Mutating an antibody Fv against MraZ

The target is the transcriptional regulator MraZ from Halalkalibacterium halodurans: MFMGEYRHNVDEKGRMIIPAKFREELGETFVVTRGLDRCLFVYPQVEWKKLEESLKNLPFTKKDARAFTRFFFSGATECELDKQGRVNIASPLREFAQLKKECVVIGVSNRVEIWSKELWEEYFAESEESFSEIAENIVDFDL

The starting binder is an antibody Fv: VH: EVQLQESGAELMKPGASVKISCKATGYTKVQKKMEWIKQRPGHSLEWIGEIQINTNDEYYNEKVKGKVTFTADASSNTAYMQLSSLTSEDSAVYYCARENYFSHYWGQGTTLTVSS VL: DIELTQSPATLSVTPGDSVSLSCRASQSIDEFLHWYQQKSHESPRLLIKYANKRASGIPSRFSGSGSGTDFTLSINSVETEDFGVYFCQQGHDDELTFGGGTKLDIK

In silico complex, binder last:
Amino acid sequence: MFMGEYRHNVDEKGRMIIPAKFREELGETFVVTRGLDRCLFVYPQVEWKKLEESLKNLPFTKKDARAFTRFFFSGATECELDKQGRVNIASPLREFAQLKKECVVIGVSNRVEIWSKELWEEYFAESEESFSEIAENIVDFDL
Amino acid sequence: EVQLQESGAELMKPGASVKISCKATGYTKVQKKMEWIKQRPGHSLEWIGEIQINTNDEYYNEKVKGKVTFTADASSNTAYMQLSSLTSEDSAVYYCARENYFSHYWGQGTTLTVSS
Amino acid sequence: DIELTQSPATLSVTPGDSVSLSCRASQSIDEFLHWYQQKSHESPRLLIKYANKRASGIPSRFSGSGSGTDFTLSINSVETEDFGVYFCQQGHDDELTFGGGTKLDIK
């Protein structure tokens, strides 16, 4: 389970340190893809396989199901950690998430997310203000 | 399991060029990086550089620039190292290696002998 | 370049002895120091990664310690299969470097 918020820079070659606490659960290979916001989603292989299985159940004859599948899989790249614990983030993914230098890496239960610092701070400020409303709108959820 | 198989021993004359191959076999779903290491007889190991197999991004030890050229074929999961203008100082065992945070695989080594 | 200095160059011991091999870096490399064993006519074998973590399948008599610039490989109760050359390697920089090696000989 991934939890916490960490700050790391992406270097000129597109490499960024993954927090040490996340490395073992990510494992030898993991998947980086486009997030549903302007961020990147990072999945251990086990979690990626669960997502792949869920997506196979979508009706491929439906326009929205095809669009979602294309968006998610066409951006997906299998990655590994180098000896320093860094991931190499491909240029198209860095451009999508607007990763320039300062990044925020967060754990979100079954995945890791990588955000630019600027976009994370904007997202967090907006979400913080509306958090109670967000929680109240979630169906079948009790704290 | 990943295994790295290097090309066979080479006997070359000074001034020639040689191309050493390293093929990864076994489970190799993510074969992004191949490193190259030189070891002259009775000497320590010397890192030559690396290639990212899928992008062909190359990184060389500054001391070997101009001597060595890396290439790769992602479809065959094979990396290549070419040495040019061979001299007796190029006589060594050349290893390929795949090392990341979790996994550490080395080839068996390719012996290069350069003699007149 | 980060230089790694290994000492001693040669260490002669009797099986059953306990030994320590030193590796010093010219600047801090945090914990990014690895130890390899190489026997004659073989490729190097990883023993210790990240200063103090044994690689898979390595006997518990091997241990590593240190951080920053000073690192030690310890072999508790040397066995006959342990004779060979030991290299340290830094993985802190993009350009990786190896130490000069310590030869562990039978006395």

The site centres on the target's loop from Glu80 to Gly85. Around it lie strand residues Arg15, Glu78, Cys79, Arg86 and Asn88, helix residues Arg23 and Glu24, and loop residues Lys13 and Gly27 to Thr29. Binder residues are marked HC (heavy chain) or LC (light chain) and numbered sequentially along each chain; unmarked residues belong to the target. All structures and binding outcomes here are computed, and none has been tested by experiment.

Trial 1. Problem: HC Glu99, in CDR-H3, lies against Lys83 and forms a salt bridge with it. What happens with isoleucine in place of HC Glu99? Solution: The mutation is predicted to improve binding and becomes the running best. Isoleucine keeps the packing without the charge. Lys83 gains packing from LC Leu96 and a hydrogen bond to the backbone of LC Asp94, while losing its packing with LC Tyr50 and its bond to LC Gln89. LC Gly91 loses a backbone bond to Gln84. Lysine has a long hydrocarbon stem, which a nonpolar neighbour may suit.

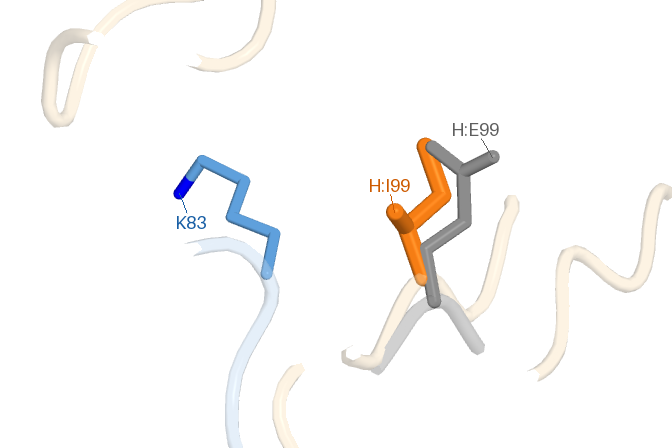
Isoleucine in place of HC Glu99 beside Lys83, with the old side chain gray, the new one orange and target residues blue. Each close-up shows one of several predicted models, with close polar atoms joined by dashes; a bond that most other predictions lack is treated as absent in the text.

Trial 2. Problem: HC Glu50 in CDR-H2 only grazes Lys83, while HC Phe102 in CDR-H3 rests on Glu24, Gly27 and Glu28. How does the design fare with asparagine in place of HC Glu50 and methionine in place of HC Phe102? Solution: Predicted affinity is lower, so neither is kept. Methionine covers the same residues, but asparagine makes no lasting contact. HC Thr28 gains a hold on Glu78, whereas the bond from HC Ser103 to Glu28 and the salt bridge from LC Asp94 to Arg15 disappear. Losing an acid near Lys83 could be the cost, as could losing the flat ring.

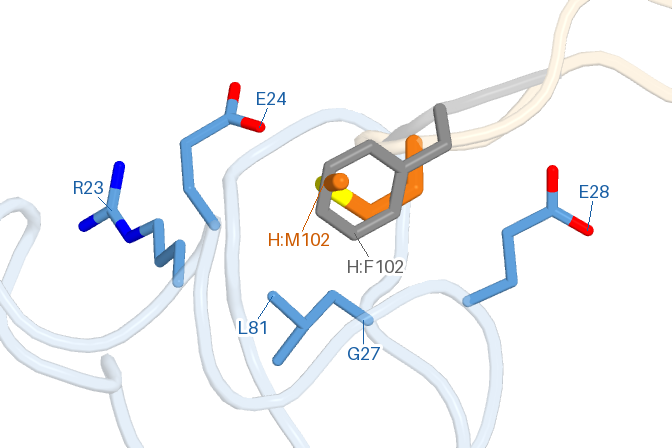
Methionine in place of HC Phe102, shown with Arg23, Glu24, Gly27, Glu28 and Leu81.

Trial 3. Problem: In CDR-L3, the backbone of LC His92 bonds to Gln84. LC Asp94 forms salt bridges with Arg15 and Arg86 and hydrogen bonds with Lys83 and Gln84. What follows from tyrosine in place of LC His92 and glutamine in place of LC Asp94? Solution: The pair is predicted to impair binding and is dropped. Tyrosine merely brushes Gln84, and glutamine retains only the backbone bond to Lys83. HC Glu35 and HC Glu50 now pair with Lys83, but this probably cannot offset leaving the arginines without their acidic partner.

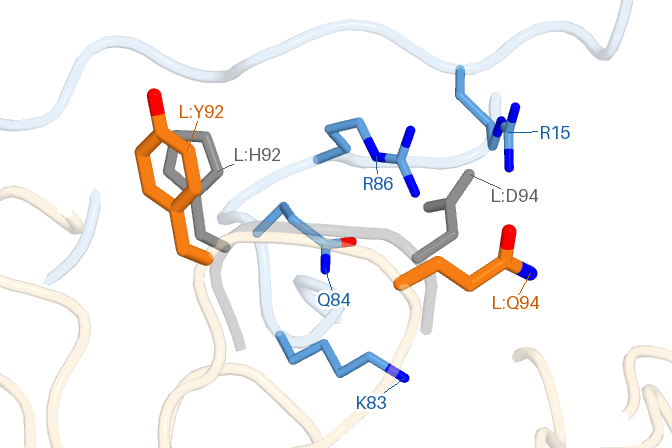
Glutamine in place of LC Asp94 and tyrosine in place of LC His92, near Arg15, Lys83, Gln84 and Arg86.

Trial 4. Problem: Also in CDR-L3, LC Gly91 lightly touches Lys83 and Gln84, and LC Leu96 packs against Lys83. What is the effect of glutamate in place of LC Gly91 and aspartate in place of LC Leu96? Solution: Predicted affinity decreases sharply, and the running best stands. Glutamate lies along Lys83 and bonds to Gln84 through its backbone, while aspartate and HC Glu35 form salt bridges with Lys83. These contacts look favorable and do not explain the result. Burying extra acids near HC Glu35 and HC Glu50 may cost more in repulsion and lost hydration than one lysine can repay.

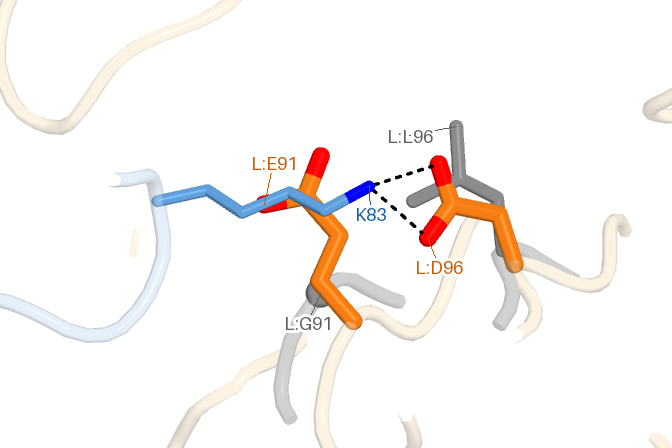
Glutamate in place of LC Gly91 and aspartate in place of LC Leu96, around Lys83.

Trial 5. Problem: LC Phe32 in CDR-L1 leans on Gln84, and LC Asp94 pairs with Arg15 and Arg86. What comes of tyrosine in place of LC Phe32 and arginine in place of LC Asp94? Solution: This design is far inferior by the score and is set aside. Tyrosine keeps the packing and adds a bond to the Gln84 backbone, and HC Glu35 and HC Glu50 pair with Lys83. The new arginine, however, loses the aspartate's contacts and sits near the like charge of Lys13. Reversing the charge beside a basic patch is the likely cause.

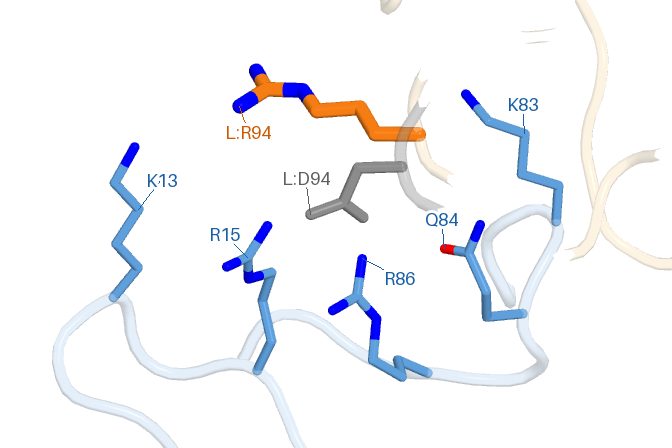
Arginine in place of LC Asp94, shown with Lys13, Arg15, Lys83, Gln84 and Arg86.

Trial 6. Problem: HC Asn100 in CDR-H3 touches and hydrogen-bonds to Glu80, while HC Phe102 covers Glu24, Gly27 and Glu28. What happens with tryptophan in place of both HC Asn100 and HC Phe102? Solution: The mutations are predicted to diminish binding greatly and are discarded. The binder can no longer be placed with confidence, so no new contacts can be read. The bulky rings may crowd a loop that lies close to the target, though either could be responsible.

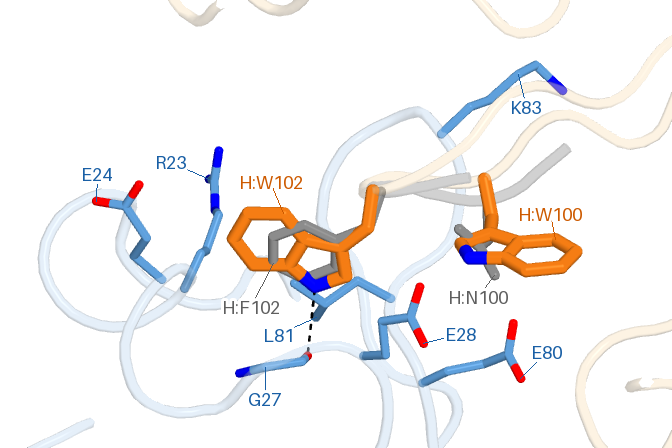
Tryptophan in place of HC Asn100 and HC Phe102, with Arg23, Glu24, Gly27, Glu28, Glu80, Leu81 and Lys83 drawn.

Trial 7. Problem: HC Ser103 in CDR-H3 hydrogen-bonds to Glu28, and LC Gly91 skims Lys83 and Gln84. How do arginine in place of HC Ser103 and proline in place of LC Gly91 perform? Solution: Predicted affinity is essentially unchanged, and the running best stays. Arginine forms a salt bridge with Glu28, proline meets Lys83 and makes a backbone bond to Gln84, and HC Glu35 and HC Glu50 pair with Lys83. Against that, LC His92 and LC Asp94 lose backbone bonds, and HC Lys33 comes near the like-charged Lys83. Gains and losses plausibly cancel.

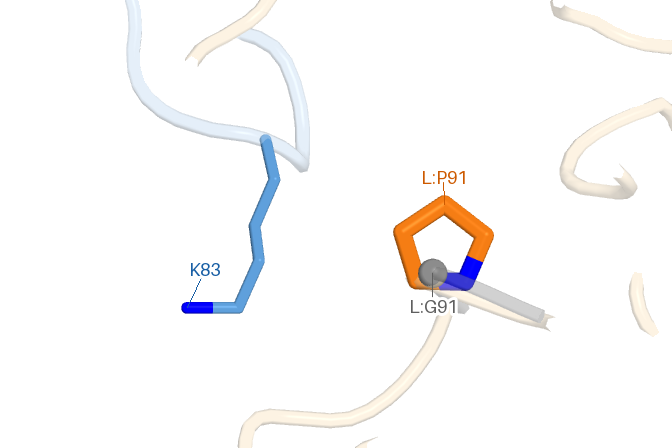
Proline in place of LC Gly91, next to Lys83.

Trial 8. Problem: HC Lys33 in CDR-H1 sits near the like charge of Arg15, HC Asn100 bonds to Glu80, LC Phe32 rests on Gln84, and LC Gly91 hardly reaches Lys83 and Gln84. What results from histidine in place of HC Lys33, threonine in place of HC Asn100, tyrosine in place of LC Phe32 and isoleucine in place of LC Gly91? Solution: Together they are predicted to boost binding, and all four enter the running best. Histidine grazes Glu80, threonine brushes Glu80 through Lys83, and tyrosine stays on Gln84. Isoleucine packs against Lys83 and makes a backbone bond to Gln84. Lys83 gains a salt bridge with HC Glu50 but loses its bond to LC Asp94. Less repulsion and more nonpolar cover for Lys83 may both help, but no single mutation can take the credit.

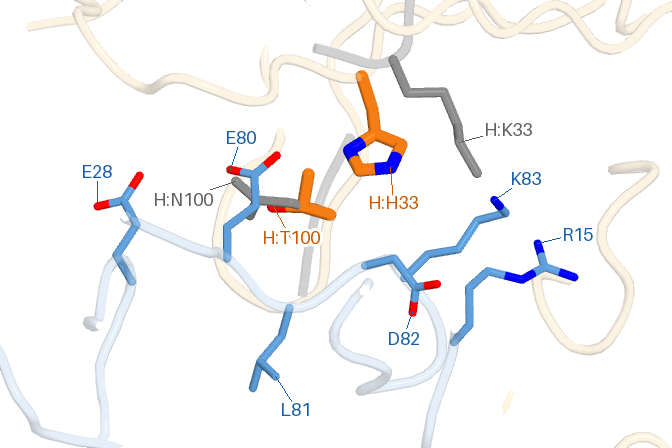
Threonine in place of HC Asn100 and histidine in place of HC Lys33, shown with Arg15, Glu28 and Glu80 through Lys83.

Trial 9. Problem: HC Ile99 now touches Lys83 only lightly, and LC Asp94 still pairs with Arg15 and Arg86. What do valine in place of HC Ile99 and glutamate in place of LC Asp94 do? Solution: Predicted affinity decreases, so both are left behind. Valine still grazes Lys83 and glutamate keeps the salt bridges, so the contacts offer no explanation. Side-chain length may matter at either position.

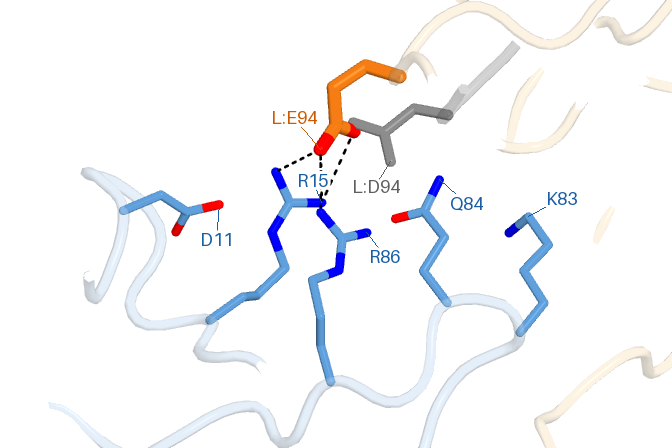
Glutamate in place of LC Asp94, among Asp11, Arg15, Lys83, Gln84 and Arg86.

Trial 10. Problem: HC Tyr27 in CDR-H1 has no stable target contact, LC Tyr32 lies on Gln84, LC Tyr50 in CDR-L2 bonds to the Lys83 backbone, and LC Leu96 packs against Lys83. What follows from serine in place of HC Tyr27, alanine in place of LC Tyr32, methionine in place of LC Tyr50 and tyrosine in place of LC Leu96? Solution: The set is inferior by the score and is not carried forward. Serine, alanine and methionine make no lasting contact. The new tyrosine packs against Lys83 and Gln84 and bonds to Gln84 and Arg86, but HC Glu50 loses its salt bridge and LC His92 its backbone bond. Stripping the aromatic rings from beside the target's loop may outweigh what the new ring adds.

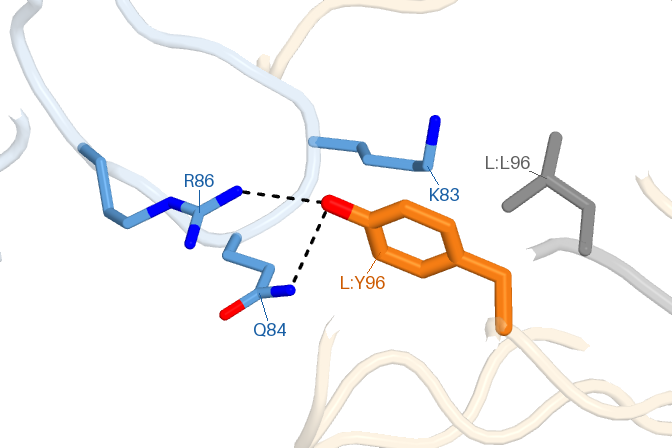
Tyrosine in place of LC Leu96, beside Lys83, Gln84 and Arg86.

Trial 11. Problem: HC Tyr101 in CDR-H3 lies against Arg23, Leu81 and Gly85, and its backbone bonds to the backbone of Leu81 and Asp82. HC Phe102 covers Arg23, Glu24, Gly27 and Glu28. How does the design respond to serine in place of HC Tyr101 and histidine in place of HC Phe102? Solution: Predicted affinity is much lower, and the running best is retained. No reliable bound arrangement emerges. Serine could in principle make the same backbone bonds, which suggests that packing by one or both of the original rings holds this loop on the target.

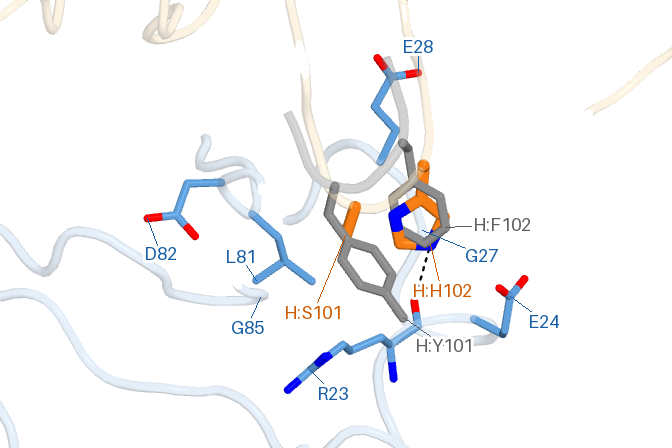
Serine in place of HC Tyr101 and histidine in place of HC Phe102, with Arg23, Glu24, Gly27, Glu28, Leu81, Asp82 and Gly85 drawn.

Trial 12. Problem: HC Gln31 in CDR-H1 brushes Glu80 and Asn88, and LC Leu96 packs against Lys83. What happens with leucine in place of HC Gln31 and threonine in place of LC Leu96? Solution: Predicted affinity increases, and this becomes the running best. Neither new side chain holds a steady target contact. Instead, neighbouring HC Lys32 settles against Glu78 and Glu80 and forms a salt bridge with Glu78. The benefit therefore seems indirect, perhaps a shift of CDR-H1, and cannot be assigned to either mutation alone.

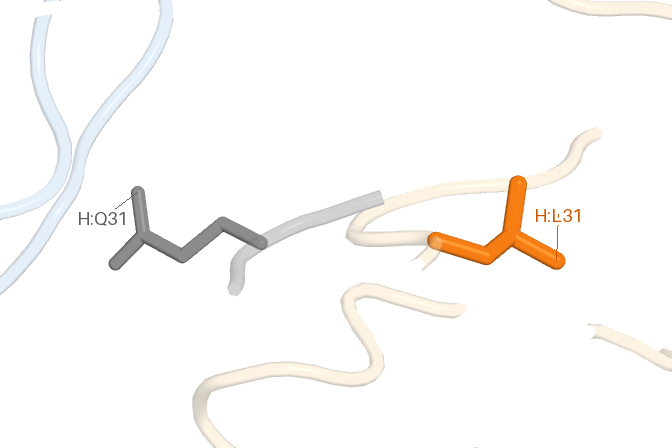
Leucine in place of HC Gln31, with the old binder laid onto the new pose and no target residue near enough to draw.

Trial 13. Problem: LC Tyr32 now makes only glancing contact with Gln84. What is the effect of phenylalanine in place of LC Tyr32? Solution: Predicted affinity holds about level, and tyrosine stays. Phenylalanine grazes Gln84 in the same way, and LC Thr96 comes to touch Lys83. The hydroxyl apparently contributes little here.

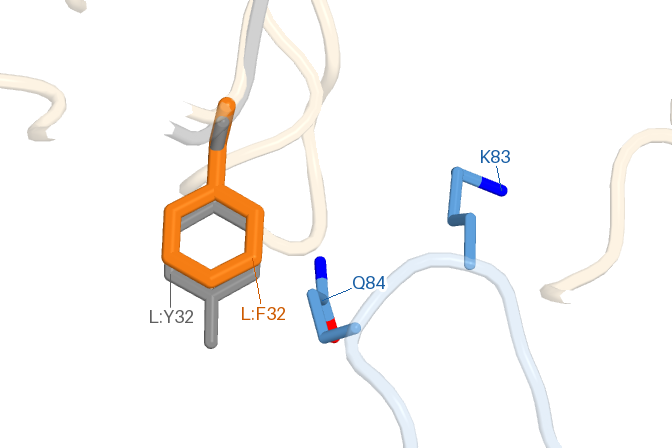
Phenylalanine in place of LC Tyr32, near Lys83 and Gln84.

Trial 14. Problem: HC Phe102 spans Arg23, Glu24, Gly27 and Glu28. What comes of leucine in place of HC Phe102? Solution: The mutation is predicted to diminish binding and is not kept. Leucine reaches Gly27 and Glu28 but loses the helix residues Arg23 and Glu24, although HC Tyr101 gains contact with Gly85. A broad nonpolar ring probably fits this surface best, consistent with the poorer predictions for designs carrying methionine, tryptophan or histidine here.

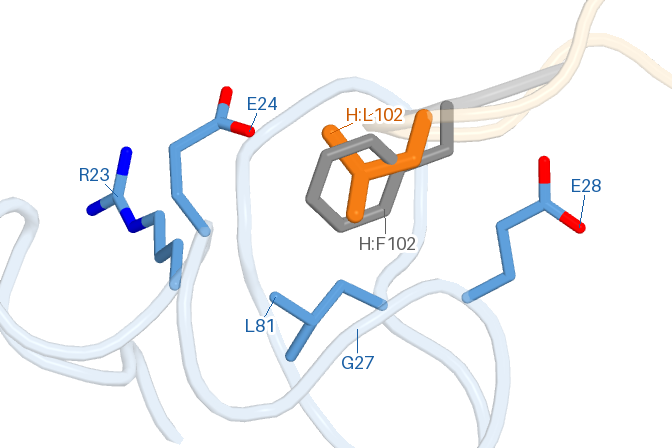
Leucine in place of HC Phe102, shown with Arg23, Glu24, Gly27, Glu28 and Leu81.

The overall best comes from trial 12 and is far superior to the start by the score, with a confidently predicted interface. It carries HC Leu31, HC His33, HC Ile99, HC Thr100, LC Tyr32, LC Ile91 and LC Thr96.

Its sequence is: VH: EVQLQESGAELMKPGASVKISCKATGYTKVLKHMEWIKQRPGHSLEWIGEIQINTNDEYYNEKVKGKVTFTADASSNTAYMQLSSLTSEDSAVYYCARITYFSHYWGQGTTLTVSS VL: DIELTQSPATLSVTPGDSVSLSCRASQSIDEYLHWYQQKSHESPRLLIKYANKRASGIPSRFSGSGSGTDFTLSINSVETEDFGVYFCQQIHDDETTFGGGTKLDIK

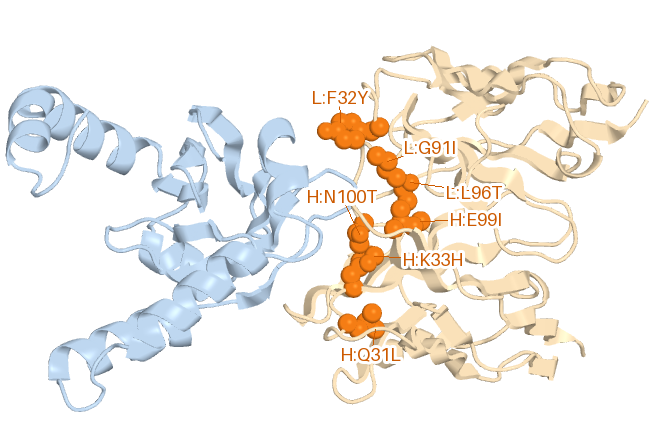
The whole final complex, with the target pale blue, the binder pale orange and side chains that differ from the start as orange spheres.

The predictions favor surrounding Lys83 with nonpolar side chains, HC Ile99 and LC Ile91, while HC Glu35 and HC Glu50 meet its charge and LC Tyr50 bonds to its backbone. Gln84 is held by the backbone of LC residues 91 to 93, with either phenylalanine or tyrosine serving at LC position 32. Arg15 and Arg86 call for an acid at LC position 94, where aspartate appears in the best designs. Glu78 and Glu80 are answered by the basic HC Lys32 and HC Arg98. The surface running from Arg23 to Glu28 and across to Leu81 favors the rings of HC Tyr101 and HC Phe102.

The predictions weigh against a neutral or positive residue at LC position 94, extra acids at LC positions 91 and 96 together, paired tryptophans in CDR-H3, and smaller replacements for its aromatic rings. Most of these preferences come from combined mutations, and the case for phenylalanine at HC position 102 is the most direct.